Side-chain swaps in a minibinder against a BFN domain-containing protein

The target was a BFN domain-containing protein.

Target sequence: MSLRQMSIQGLHRCRKACKTALILDSSAGWKLWIALTREEAHRIASELQIESNRPACRCHANSLYALIEGLLSPGGIGITSVILDASGGDMVVATVKMQTGALDTAATCHTADALALAIRLRVPVFATETLAKLVEAKDAGRRQDPLPADAETASWLDKIKPADFAQ

Starting binder sequence: SVRREYRRFLARLEEIYAKRRGGARRMRDARRFGDRALRRLLADPGYSADDIFDFVMDLKAFVRNPQDMLPFLN

The predicted pose of the binder on its target:
């Protein structure tokens, strides 16, 4: 039952794919990449106080995470950590650990929301040994990155329009 | 449909990769990536045109430079 401490490195935007991931560094040196939807990336960016296309001040102050934060102290609840684990579908799942008095409890949570809470509340994030082993095994199995597409293939790709898929 | 156009995309990609060094590995990686991405899209039957756009752009980005998309294989 050995947990690996994780630190949030930041957001990485892949410009070509219009995709964003949250990057976490482990104490053991490997990295975990959490793919985010557009909406999840916006919420995470707001918690990291990174500029966005929306007015951040009002949305950040009035977010659901701010409401949750405001309920914890009057409820006598302390969030102590977030634990990331592996699921059978190659999914990263999250558990929010809580303490009410002497009682330790936990609740499952969507990973992006658990991490948004961890950022806002400044609580530690850990990965289970199972998740760490899966990430390390995937990294060890990759000896060489694939080469980029040649010019002919890139030209073919440029002709593909997303609208054609909707017909 | 999305499924039909995805199959056409893969069929064309397979023809392209059949003529290249390491094409079988490239095809396996592309199919693995694309099948997973399609599963995610179709998991919600109410997916929008924006979801389809993102799916197609992910496919194109993976084939253009798989290194840019490796972090998103989780």

All structures and binding effects described here were predicted by computation, not measured.

The starting design served as the initial reference. The first mutant combined V63P and R64K in binder helix 3. Both original residues packed on target L157, and R64 also made a salt bridge to target D158 and a backbone hydrogen bond to A149. The pair was predicted to destabilize the complex severely. No reliable pose emerged. Proline may have distorted the helix, though its effect could not be separated from that of the lysine.

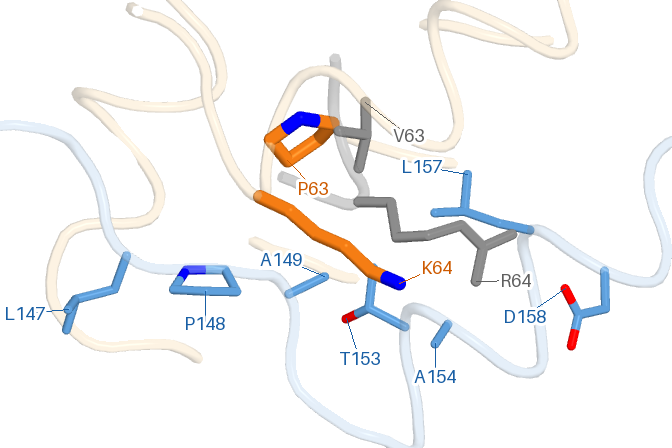
V63P and R64K are overlaid on the reference pose near target A149, L157 and D158, with old side chains gray, new ones orange and target residues blue. Each close-up shows one of several predicted models, with close polar atoms joined by dashes; only those that persist from model to model count as bonds in the text.

D54K and L70I changed a helix 3 aspartate that paired with target R38 and a helix 4 leucine that rested on target R142. This mutant ranked lower than the reference, and its placement was uncertain. A lysine facing R38 would turn attraction into repulsion, but the isoleucine may also have contributed.

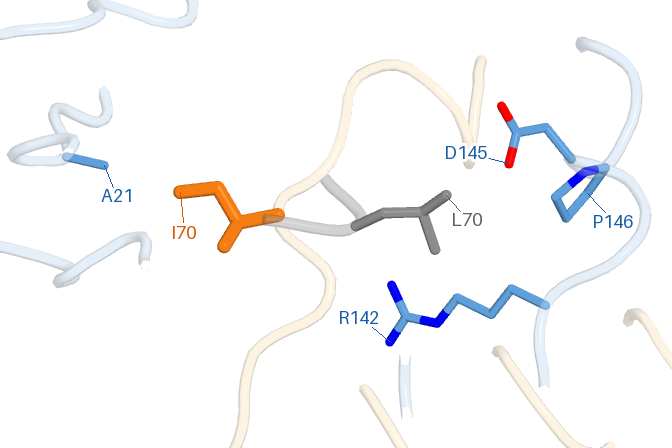
L70I is overlaid on the reference pose near target R142, D145 and P146.

F9M altered a helix 1 residue lying against target W156, L157 and I160, while A61M enlarged a helix 3 residue touching target A17. The ranking was essentially unchanged. M9 kept W156 and I160, M61 reached target K16, and binder D68 gained a salt bridge to K16. Methionine appeared to be an adequate hydrophobic substitute at position 9.

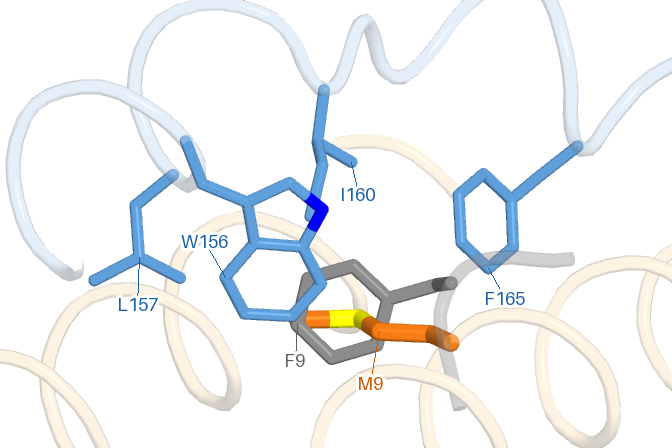
F9M is shown with target W156, L157, I160 and F165.

R20K shortened a binder loop residue that only grazed target D150 and T153. Predicted stability stayed level. The lysine formed salt bridges with target D150 and E152, while binder A61 lost contact with target A17. Such charge pairs may earn little when they compete with water.

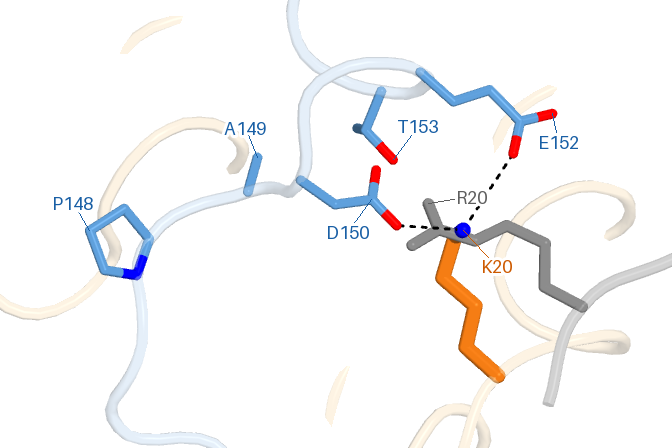
R20K is shown beside target D150, E152 and T153.

The next mutant carried E5F, D68K and L70H. E5, in helix 1, had packed on target F165, while D68 and L70, in helix 4, had touched target C14 and R142. The result was a predicted loss. With no dependable pose, it could not be assigned to the added aromatic ring, the charge reversal or the more polar residue at position 70.

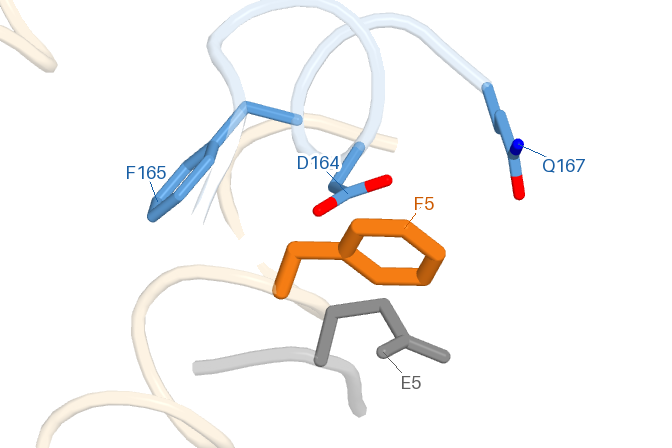
E5F is shown near target D164, F165 and Q167.

K60R was paired with L73I. K60, in helix 3, packed on target L157 and I160 and hydrogen-bonded to their backbones; L73, in the binder's tail, had no persistent contact. This mutant ranked alongside the reference. R60 kept the hydrogen bonds and added a salt bridge to target D158, while I73 bonded to the backbone of target W33 and A35 and touched V92 and K138. Lost packing, of position 60 on I160 and of binder R64 on L157, may have offset these additions.

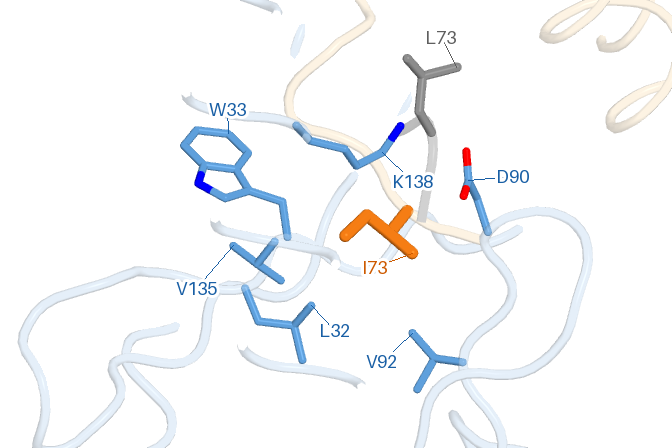
L73I is shown near target W33, V92 and K138, with the old binder overlaid on the new pose.

D54N, V56S and L70I changed the binder residues that met target R38, the P162 and F165 pair, and R142, respectively. Together they were predicted to destabilize the complex, and the binder could not be placed with confidence. Removing a charge and making a hydrophobic contact polar were both plausible costs, but neither was isolated.

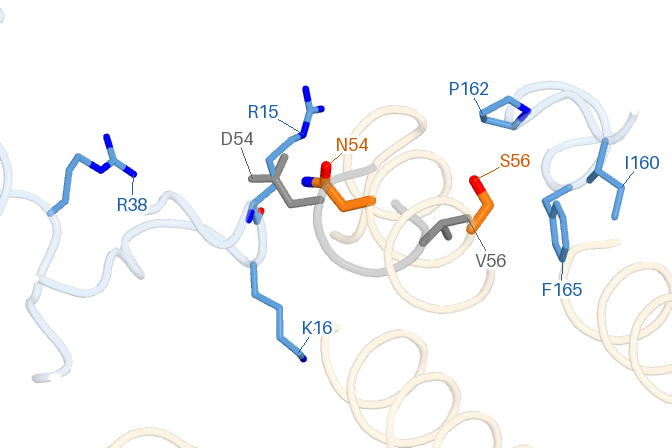
D54N and V56S are shown with target R38, P162 and F165.

M69K put a charge in helix 4 where methionine had packed on target A17. There was neither a predicted gain nor a loss. The lysine only brushed A17 and binder A61 lost contact with it, while binder D51 picked up a salt bridge to target R38. Packing on A17 seemed dispensable.

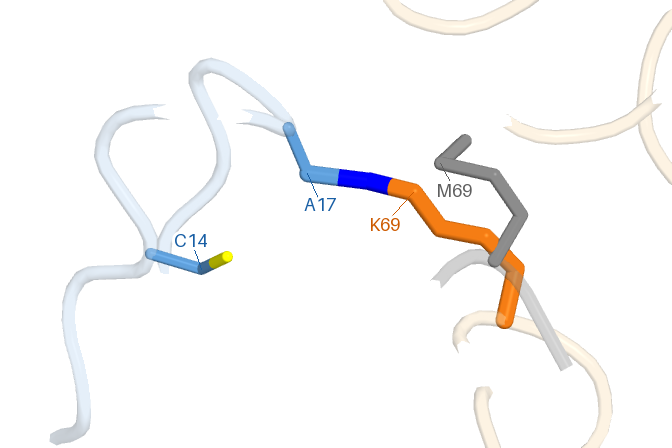
M69K is shown beside target C14 and A17.

E5H changed the glutamate on target F165, and R26L removed a helix 2 arginine that hydrogen-bonded to the backbone of target L147. The ranking hardly moved. H5 kept F165 and bonded to the backbone of target D164, L26 packed on target P146, and binder R20 took over the bond to L147. Binder F9 and I52 lost contact with target L157 and F165, respectively, so the changes may have balanced out.

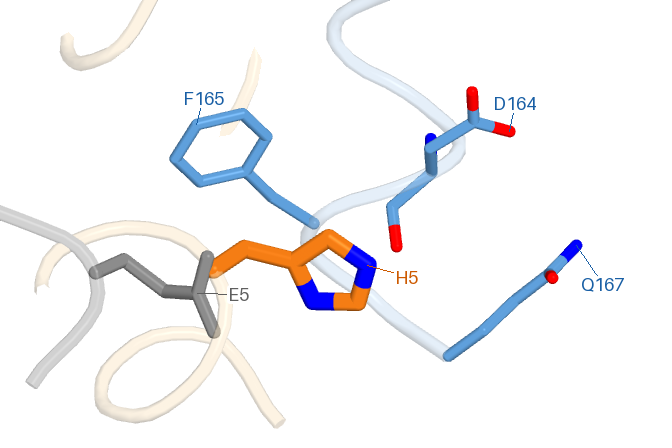
E5H is shown with target D164, F165 and Q167.

R64N, made alone, replaced the arginine that engaged target A149, L157 and D158. It ranked lower and gave no trustworthy pose. Asparagine is short and neutral, so it probably could not reproduce the combination of packing on L157 and charge pairing with D158.

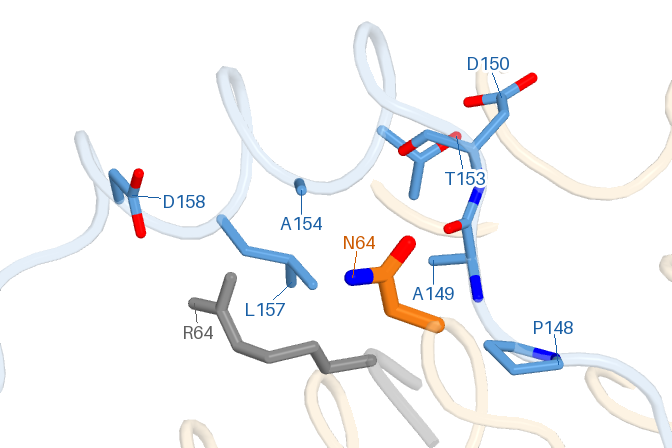
R64N is overlaid on the reference pose near target A149, L157 and D158.

E5D, R20I and R64K altered the packing on target F165, the glancing contact with D150 and T153, and the link to L157 and D158, respectively. A predicted loss followed, again with the pose unresolved. Every mutant lacking R64 had ranked lower, suggesting that positive charge alone might not suffice there, although lysine was never tested by itself.

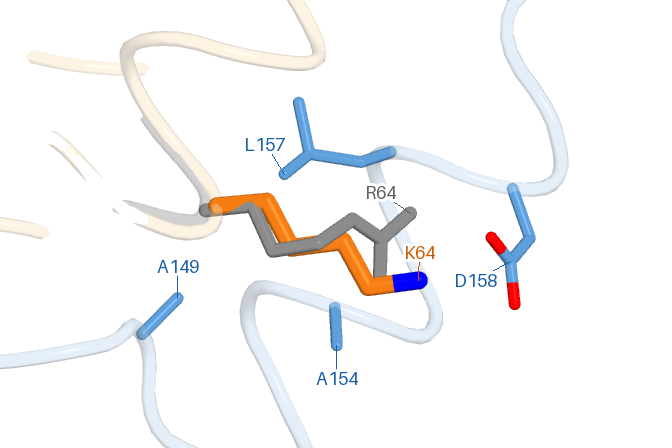
R64K is shown with target A149, A154, L157 and D158.

V2I and Y6L both lay in helix 1, where V2 made a backbone hydrogen bond to target F165 and Y6 just reached the same residue. The swaps were predicted to destabilize the complex. I2 packed on F165 instead of bonding to it, and L6 remained marginal. Despite some new contacts, hydrogen bonds from binder S1, R26 and R64 to target Q167, L147 and A149 disappeared, possibly reflecting a shift of the whole binder.

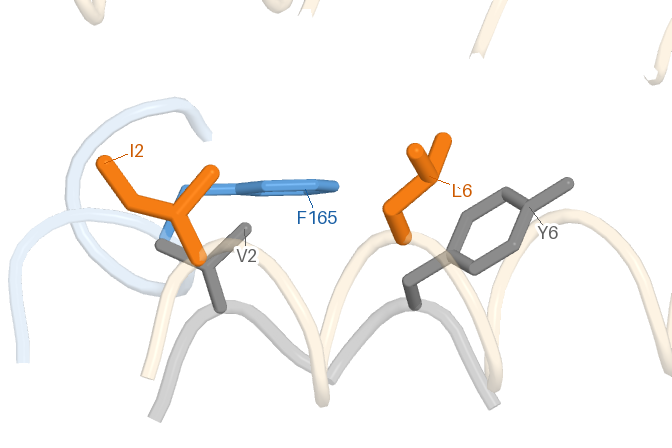
V2I and Y6L are shown beside target F165.

V2I was then combined with I52Y, which replaced a helix 3 residue packed on target F165 and A166. This mutant ranked below the reference, with no well-defined pose. Both swaps added bulk near F165, so crowding was a possible cause.

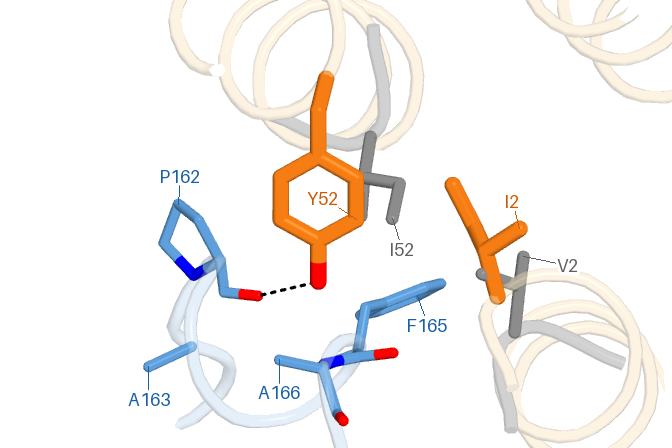
V2I and I52Y are shown near target P162, F165 and A166.

F72L changed a tail residue whose ring lay across target K19, T20, A21 and A35. The predicted gain was large, and this mutant became the reference. L72 packed on target C14, W33 and A35, and its neighbor L73 now lay against target L32. Binder D54 and D58 also gained contacts with target C18. The smaller side chain probably let the tail settle more closely along the target strand containing W33.

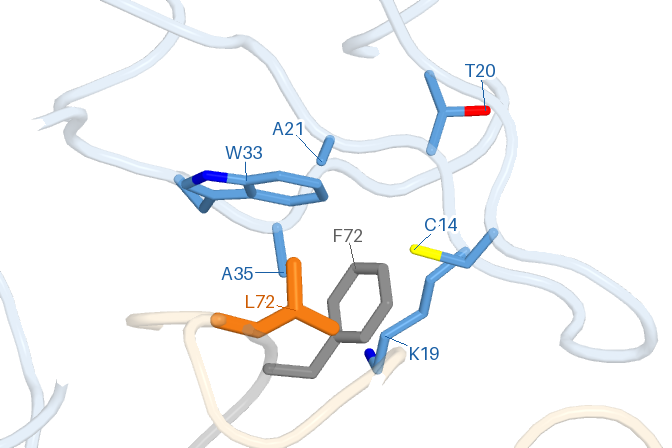
F72L is shown with target C14, K19, A21, W33 and A35.

V56T and L73G were made on this background. V56 packed on target P162 and F165. L73 now touched target L32, D90, V92, L134 and K138, with backbone bonds to W33 and A35. The mutant ranked far lower. T56 kept its contacts, whereas G73 lost all packing and bonded instead to the backbone of target D90 and V92; the C18 contacts of binder D54 and D58 also vanished. Since isoleucine had been tolerated earlier, losing hydrophobic bulk at position 73 was the likelier cause, though a cost from threonine was not excluded.

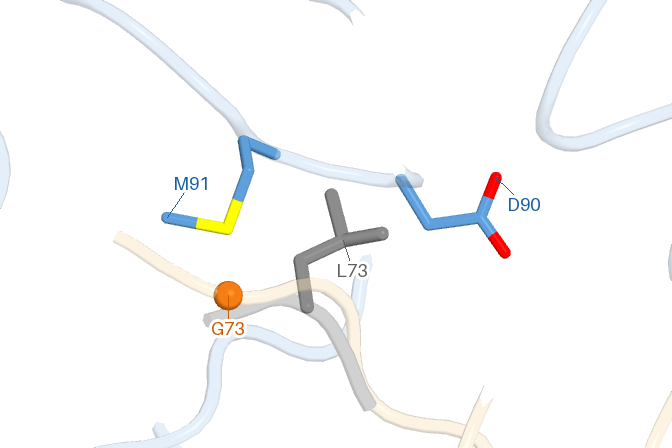
L73G is shown near target D90 and M91, with the old binder overlaid on the new pose.

E5H and R26L were retested together with D29E. In the reference, E5 touched target F165, R26 engaged target P146 and L147, and D29, in helix 2, had no lasting contact. The set was predicted to stabilize the complex and was carried forward. H5, L26 and binder R20 behaved much as before, and the longer E29 reached target K138 to form a salt bridge, despite lying near target D90. That bridge may explain the gain, but the earlier neutral test also lacked F72L, so D29E was not isolated.

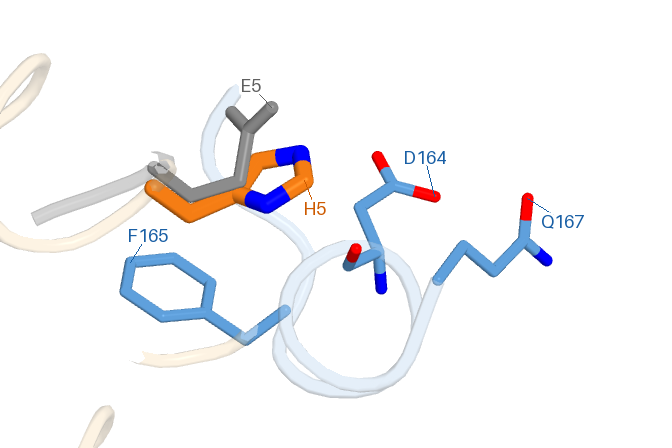
E5H is shown against target D164, F165 and Q167.

F53Y and D58R both lay in helix 3. F53 packed on target P162, while D58 bonded to the backbone of target C18 and formed a salt bridge with K19. The pair ranked higher and became the reference. Y53 stayed on P162, and R58 bonded to the backbone of target L36. Binder D68 and M69 now engaged target K19, and binder Q67 bonded to target R142. The charge reversal may have freed K19 for helix 4, although the hydroxyl of Y53 could also have helped.

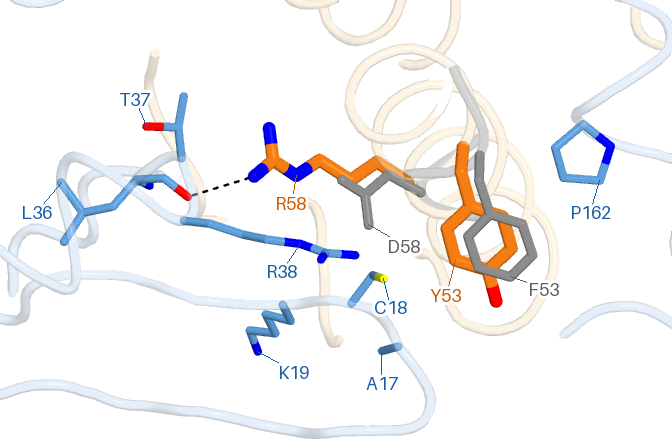
F53Y and D58R are shown with target C18, K19, L36 and P162.

This last mutant was the best overall. It carried E5H, R26L, D29E, F53Y, D58R and F72L, ranked far above the starting design, and had a confidently predicted interface.

Final binder sequence: SVRRHYRRFLARLEEIYAKRRGGARLMREARRFGDRALRRLLADPGYSADDIYDFVMRLKAFVRNPQDMLPLLN

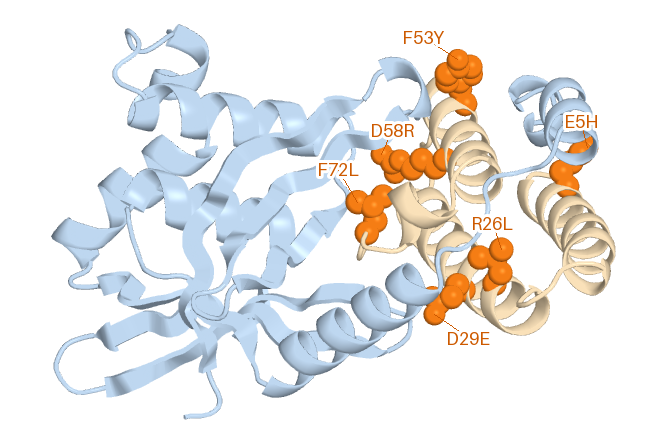
The final complex is shown with the target pale blue, the binder pale orange and the changed side chains as orange spheres.

The predictions favored a binder that gripped both the target's C-terminal segment and its strand around W33. In the first region, hydrophobic binder residues 9, 13 and 16 covered target W156, and residues 52, 53, 55 and 56 covered the P162 to A166 stretch. Long basic side chains suited positions 60 and 64, near target L157 and D158, with lysine or arginine accepted at 60 and arginine preferred at 64. In the second region, leucine rather than phenylalanine at position 72 gave the clearest predicted gain, and position 73 appeared to need an aliphatic side chain.

With less certainty, the predictions favored acidic binder residues at 54 and 29, facing target R38 and K138, along with histidine at 5, arginine at 58 and leucine at 70. Extra salt bridges alone did not ensure a higher rank. The swap most clearly to avoid was R64N. Proline at 63, glycine at 73, isoleucine at 2, tyrosine at 52, a polar residue at 56 and loss of the acid at 54 were also suspect, although each was tested only in combination.